Side-chain substitutions in a minibinder against a DUF3630 protein

The target was a DUF3630 domain-containing protein from Gammaproteobacteria, possibly a single domain of it: MSTNSYSFKINSTVAKAHKQLNIESINPNIDWDSFLSFSQWLIDIIDGHFISHDLGADLHRVSFEFEETRLVLTFEENSDSVWIELDNNADIDVLTFICQLLKSYE

The starting binder was a three-helix design of 66 residues: QEEEEEEEEEEYRLFIEFLRRHRLARIARRLYNRLRRRGDLSRYEQRFARELRDFLEEVEAEEAAQ

Backbone model:
């Protein structure tokens, strides 16, 4: 039985302006160690495909794929910021769709 | 205010368009079931649910014809 279930809010103003989708007010709260579990849950609810994760000094990045488009979900430790961005110069339509899909789960 | 409503309507249309173009039936089914479980839908949500149902019926009809 899965016990991982989160609520959140999407900052759509940032998604439109900066090609990045900020995820705020995550409950239960996450930190560096729990970010991976949150990421796996989030990717699953959008039917994405987990690829890998990478631990930097201040950034924890999880790479995933959605509709043949590579994306990155990032946690920044100093600010506890979480966002999704396109991994390359891919079509912004995918990020826009994911934004709207996640808003429907808020 | 009217420009904001037109922008929201276009975002809704683009969402349905993307969903149909990529044939995202699993996501559509999940969203549809979620709306049905709430039981108290606004007129906007009822329209959205009908759009999802129409798409899902088209997918099922295509699969039945194969």
């Amino acid at each position: 039985m899965s016990t991982n279930s989160y609520s959140f809010k999407i900052n759509s103003t940032v998604a439109k302006a900066h090609k990045q989708l900020n995820i705020e007010s995550i409950n239960p709260n996450i930190d560096w160690d729990s970010f991976l579990s949150f990421s796996q849950w989030l990717i699953d609810i959008i039917d994405g495909h987990f690829i890998s994760h990478d631990l930097g000094a201040d950034l924890h990045r999880v790479s995933f794929e959605f509709e043949e488009t590579r994306l990155v979900l990032t946690f920044e430790e100093n600010s506890d910021s979480v966002w999704i961005e396109l991994d390359n110069n891919a079509d912004i339509d995918v990020l826009t769709f994911i934004c709207q899909l996640l808003k429907s789960y808020e | 205010q009217e420009e904001e409503e037109e922008e929201e309507e276009e975002e809704y249309r683009l969402f349905i368009e993307f969903l149909r173009r990529h044939r995202l039936a699993r996501i559509a089914r999940r969203l549809y079931n979620r709306l049905r479980r709430r039981g108290d839908l606004s007129r906007y949500e009822q329209r959205f649910a009908r759009e999802l149902r129409d798409f899902l019926e088209e997918v099922e009809a295509e699969e039945a014809a194969q």

The site centred on the target's hydrophobic Phe66, Val94, Phe97 and Leu101, bordered by acidic Asp44, Asp47, Glu67 and Asp93 and by Gln100, Ser104 and Tyr105. The binder faced it with its first two helices and the loop between them. All structures and outcomes described here were computed, and none was measured. Each variant was compared with the parent sequence, the best design up to that point.

The first variant carried V59E in the binder's third helix, where Val59 had no lasting contact with the target. The substitution was predicted to be neutral and was not kept. Glu59 was equally uninvolved, which probably explains why a new charge mattered so little, although binder Leu19 now met target Phe97.

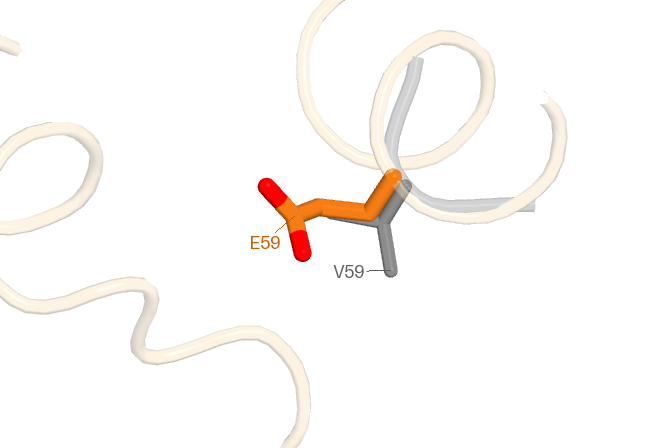
The V59E substitution, with no target residue near enough to draw; close-ups show old side chains in gray, new ones in orange and target residues in blue. Dashes in these pictures mark polar contacts in a single prediction; only those that persist from model to model count as bonds in the text.

The next variant combined I27V, R34F and Q46R. In the second helix, Ile27 had rested against target Phe66 and Leu101, and Arg34 against Tyr105, while Gln46 in the third helix had no regular partner. It ranked far worse, and no reliable binding arrangement emerged. The shorter valine may have underfilled the hydrophobic centre, but its effect could not be separated from the others.

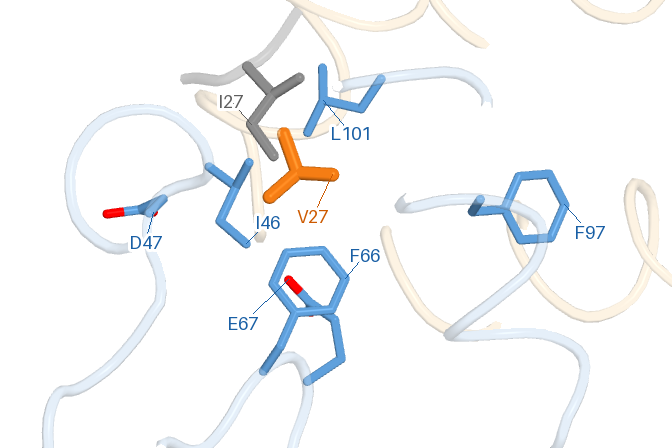
I27V beside target Ile46, Asp47, Phe66, Glu67, Phe97 and Leu101.

N33E was tested alone, at a second-helix position where the asparagine did not engage the target. Computed binding was essentially unchanged, and the parent sequence stood. Glu33 found no partner either, suggesting that this position lay outside the binding face.

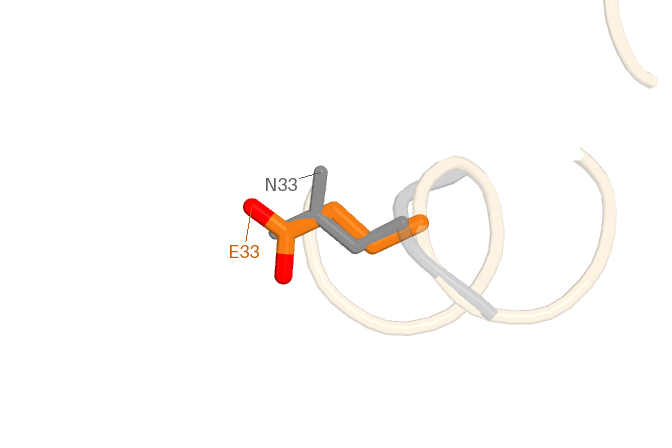
N33E, with no target residue close enough to show.

N33E then appeared together with Y12N, in the first helix, and R34H. Of the original residues, only Arg34 had consistently touched the target, at Tyr105. This variant ranked better and became the parent sequence. His34 still lay against Tyr105, while Asn12 and Glu33 stayed clear. Binder Leu19 gained contact with target Phe97, and binder Ile27 with Ile46, and the hydrogen bond from binder Arg30 moved from the backbone of target Ile45 to that of Asp44. Histidine's compact ring may suit a neighbouring tyrosine, but Y12N, or the combination as a whole, could equally have been responsible.

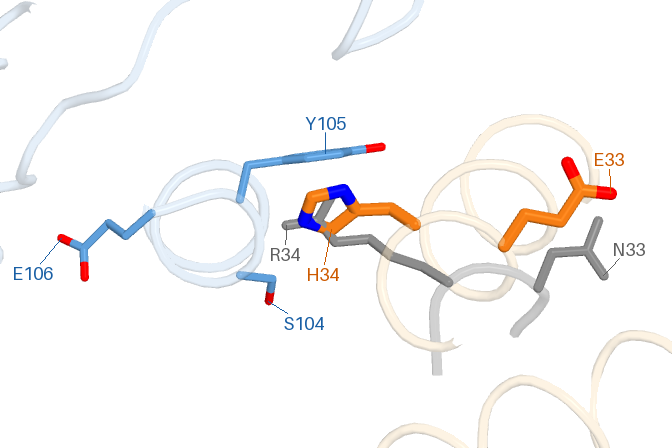
R34H and N33E near target Ser104, Tyr105 and Glu106.

L19A, R30E and F48Q followed. Leu19 in the first helix had leaned on target Phe97, Arg30 had formed both a salt bridge and a backbone hydrogen bond with Asp44, and Phe48 in the third helix had grazed Ser104. The modelled interaction got weaker. Ala19 scarcely reached Phe97, Glu30 merely brushed Tyr105, and Gln48 remained marginal at Ser104. Binder Ile27 also lost target Ile46 and Phe97. Reversing a charge beside an aspartate and trimming a hydrophobic contact were both plausible causes.

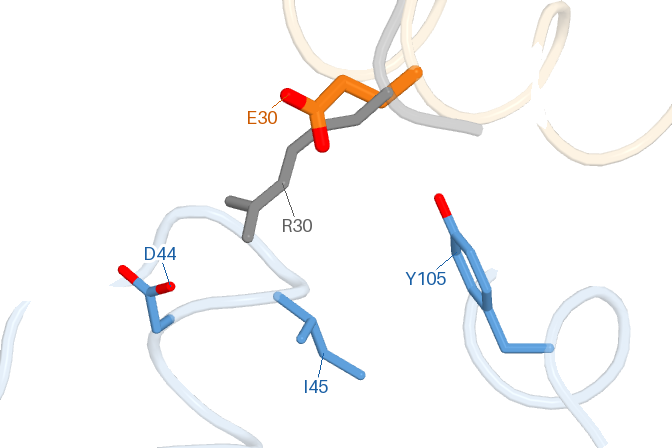
R30E with target Asp44, Ile45 and Tyr105.

Another variant brought together E11D, R26L and L31M. Glu11 in the first helix had lain against target Gln100; in the second, Arg26 had formed a salt bridge with Asp47, and Leu31 had covered Ser104 and Tyr105. Computed binding fell sharply. Asp11 kept Gln100, but Leu26 could not pair with the charge of Asp47, and Met31 turned to Leu101. The binder also lost the contacts of Ile27 with Ile46, Arg30 with the Asp44 backbone and His34 with Tyr105. A salt bridge gained between binder Arg21 and target Asp93 apparently could not offset this loosening along the second helix.

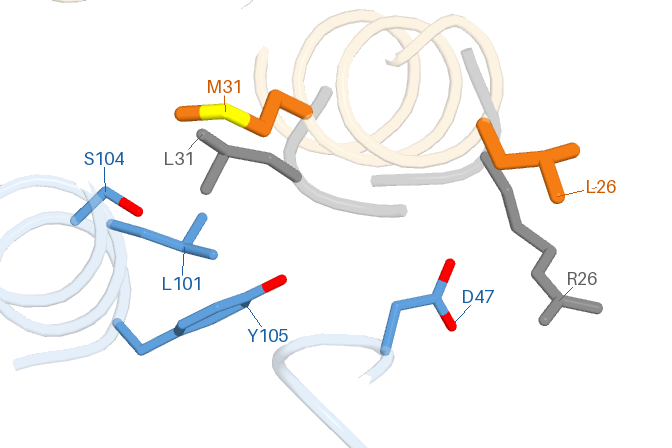
L31M and R26L among target Asp47, Leu101, Ser104 and Tyr105.

F18L, L24Y and R26K were made together. Phe18 in the first helix had nestled among target Phe66, Asp93, Val94 and Phe97, the loop residue Leu24 had met Glu67 and Phe97, and Arg26 had paired with Asp47. The set was predicted to be strongly deleterious, and the binder could not be placed with confidence. Since lysine preserved the positive charge, a smaller residue at 18 and a bulkier one at 24 seemed the likelier causes, though neither was tested alone.

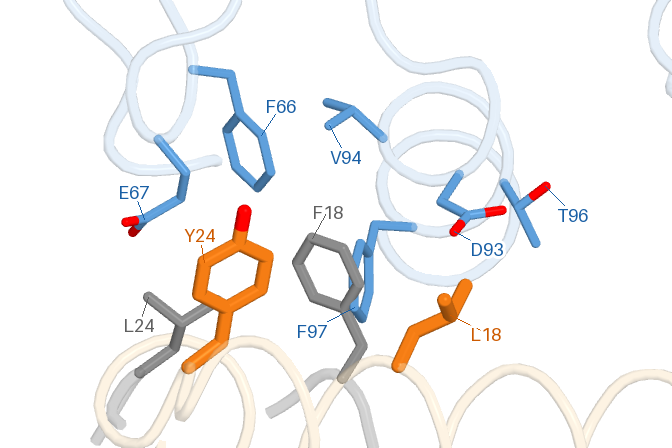
F18L and L24Y facing target Phe66, Glu67, Asp93, Val94, Thr96 and Phe97.

E11S, R30K and L31M replaced the binder residues that had engaged target Gln100, Asp44 and the Ser104–Tyr105 pair, respectively. The modelled interaction became much weaker. Ser11 hydrogen-bonded to Gln100, Lys30 formed a salt bridge with Asp47 in place of Asp44, and Met31 again moved to Leu101, while binder Ile27 lost target Ile46. The recurring shift suggested that flexible methionine held the Tyr105 edge less well than branched leucine, although both variants carrying it had also altered position 11 and an arginine.

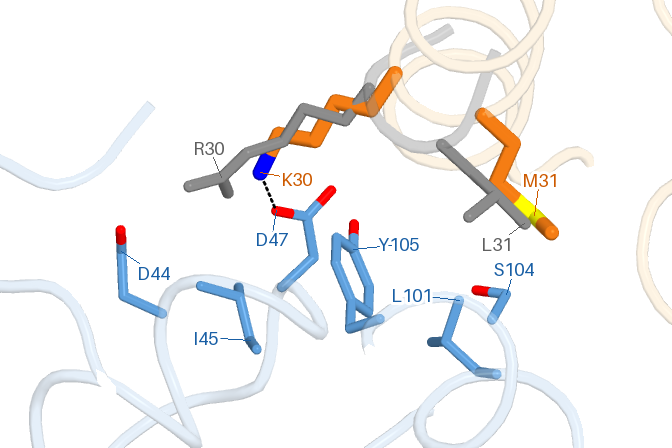
R30K and L31M with target Asp44, Ile45, Asp47, Leu101, Ser104 and Tyr105.

The following variant carried E11N, F15H and I27N. Glu11 had touched target Gln100, Phe15 had spanned Phe97, Gln100 and Leu101, and Ile27 had sat amid Ile46, Asp47, Phe66, Phe97 and Leu101. It ranked worse, and the binder shifted on the target. Asn11 disengaged and Asn27 retained only Phe97 and Leu101. His15 lay against Thr96, Phe97 and Gln100, hydrogen-bonding to Thr96, Gln100 and the Phe97 backbone. Binder Arg30 left the Asp44 backbone for that of Ser104, and Leu31 lost Ser104. The new hydrogen bonds probably did not repay the cost of placing polar groups over a hydrophobic surface.

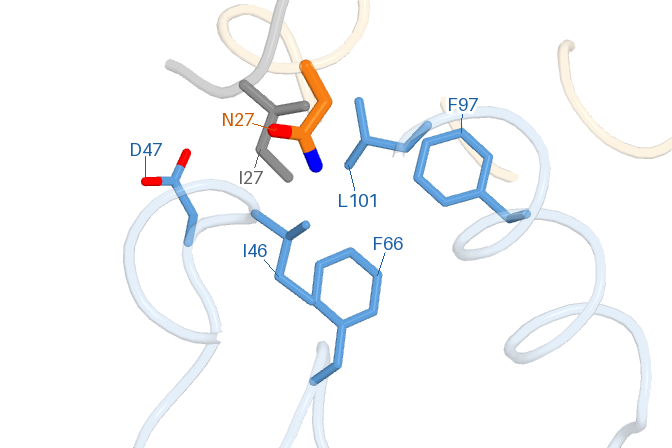
I27N next to target Ile46, Asp47, Phe66, Phe97 and Leu101.

D40G removed a side chain from the loop after the second helix, where Asp40 had made no persistent contact with the target. It was predicted to be neutral and was set aside. Gly40 also stayed off the target, so the lost charge presumably had little role there.

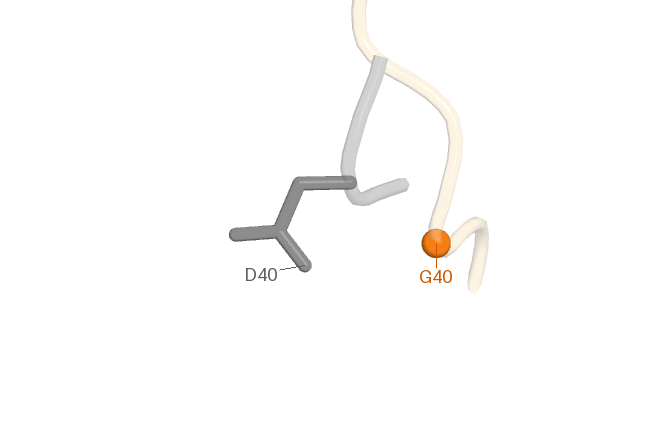
D40G, with no target residue within drawing range.

I27S, L31F and F48S were then combined. Ile27 had occupied the surface around target Phe66, Phe97 and Leu101, Leu31 had adjoined Ser104 and Tyr105, and Phe48 had only skimmed Ser104. The combination was expected to hurt severely, and it yielded no dependable model of the complex. A small polar serine may have left the hydrophobic centre uncovered, and phenylalanine may have crowded position 31.

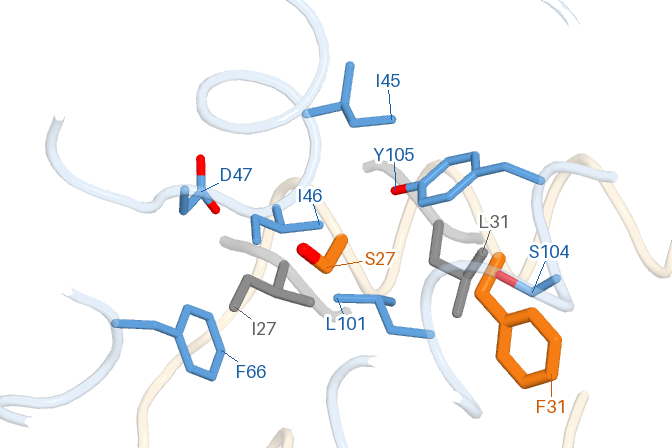
I27S and L31F with target Ile45, Ile46, Asp47, Phe66, Leu101, Ser104 and Tyr105.

F15V, F18W and L35I changed both first-helix phenylalanines, which flanked target Phe97, and a second-helix leucine that lightly touched Ser104. Computed binding went down. Val15 reached only Gln100, Trp18 only Phe97, and Ile35 had no regular contact. Binder Leu24 lost target Glu67 and Ile27 lost Phe97, though Glu11 gained a salt bridge with Lys103. Hydrophobicity alone seemed insufficient, with valine probably too short and tryptophan too large to seat as phenylalanine had.

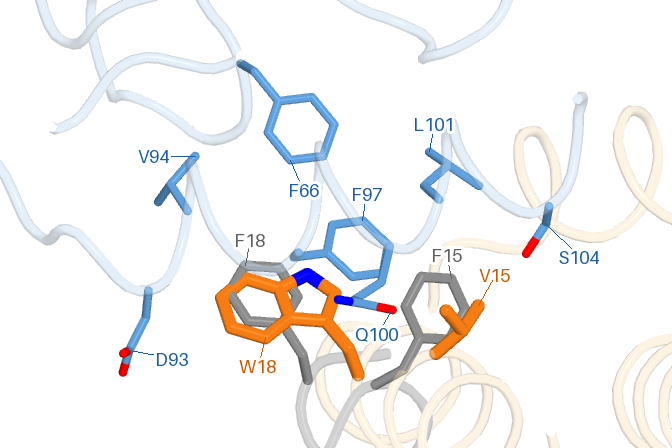
F18W and F15V against target Phe66, Asp93, Val94, Phe97, Gln100, Leu101 and Ser104.

D40G returned alongside Q1S, at the amino terminus, and A49V, in the third helix. None of the original residues had engaged the target. The set was predicted to be beneficial and became the parent sequence. The new residues also stayed out of the interface, and binder Ile27 lost target Ile46, so the contacts did not explain the gain. As D40G alone had been neutral, Q1S or A49V was probably involved, perhaps through the binder's own fold.

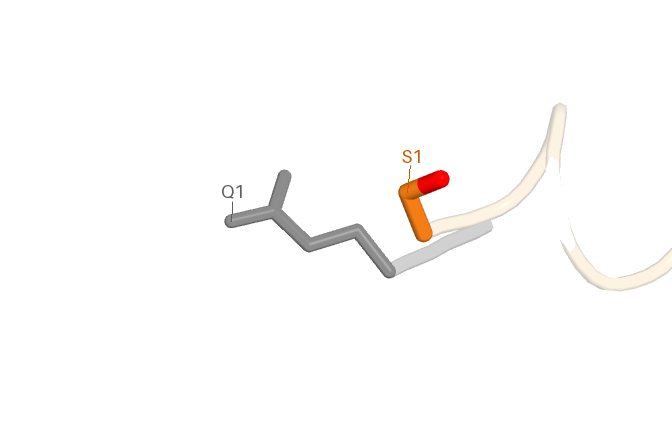
Q1S, with no target residue nearby to draw.

F48I was made on its own, replacing the third-helix ring that had grazed target Ser104. The variant ranked better and was carried forward. Ile48 had no sustained contact with the target, so although the gain belonged to this substitution, no new interaction accounted for it. The smaller hydrophobic side chain may have fitted more comfortably among the binder's helices.

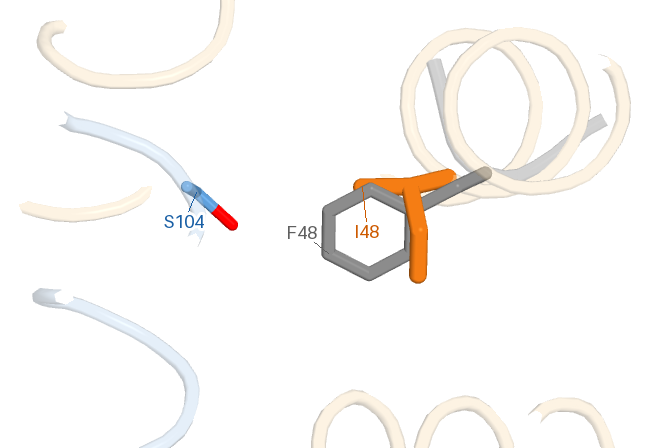
F48I near target Ser104.

F15I, R26I and R38V came next. Phe15 had covered target Phe97, Gln100 and Leu101, Arg26 had lain along Asp47 in a salt bridge, and Arg38 in the second helix had brushed Ser104 and Glu106. The variant ranked far worse, with no trustworthy placement on the target. Loss of the aromatic ring or of the charge pair could explain this, as could the introduction of β-branched residues, which favor helices less.

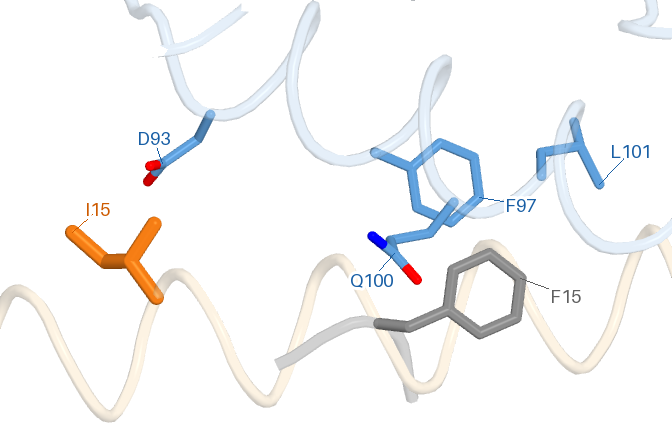
F15I laid onto the earlier design's pose, beside target Asp93, Phe97, Gln100 and Leu101.

E7R and I16F in the first helix were combined with R23H in the adjoining loop, all at positions without a stable target partner. The modelled interaction stayed about the same, and the parent sequence was retained. The replacements likewise remained uninvolved, which probably let these positions tolerate changes of charge and size.

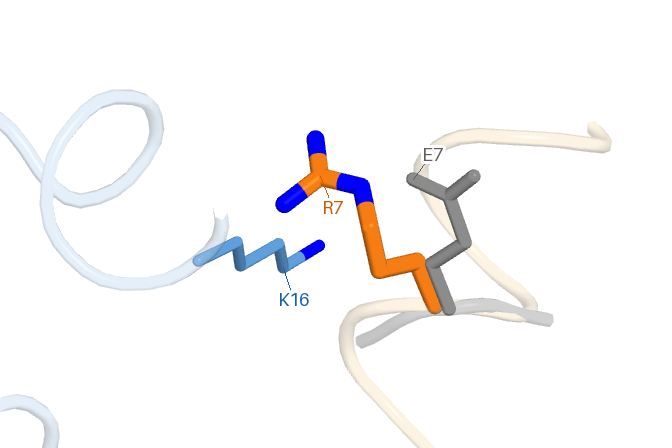
E7R with target Lys16.

The best design overall carried Q1S, Y12N, N33E, R34H, D40G, F48I and A49V. It ranked far better than the starting binder, and its interface was predicted with confidence.

Its sequence was: SEEEEEEEEEENRLFIEFLRRHRLARIARRLYEHLRRRGGLSRYEQRIVRELRDFLEEVEAEEAAQ

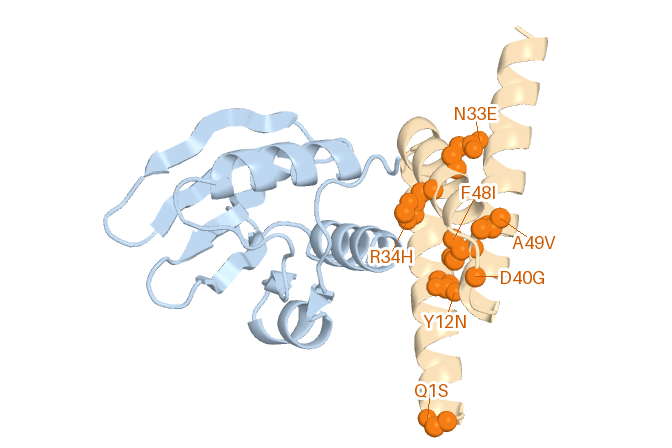
The final complex, with the target in pale blue, the binder in pale orange and side chains that differ from the start as orange spheres.

The predictions favored a binder that covered the target's hydrophobic patch around Phe66, Phe97 and Leu101 with aromatic Phe15 and Phe18 and aliphatic Leu19, Leu24 and Ile27. At the acidic edge they favored arginine at binder positions 26 and 30, facing Asp47 and the Asp44 backbone. Leu31 and His34 met target Tyr105, and Glu11 lay against Gln100. Of these binder residues only His34 was new, and the other retained substitutions, including the individually favorable F48I, lay outside the main contacts. The changes to avoid appeared to be polar or resized side chains over the hydrophobic patch, replacement of either arginine, and methionine or phenylalanine at position 31, although each was tested only in combination with others.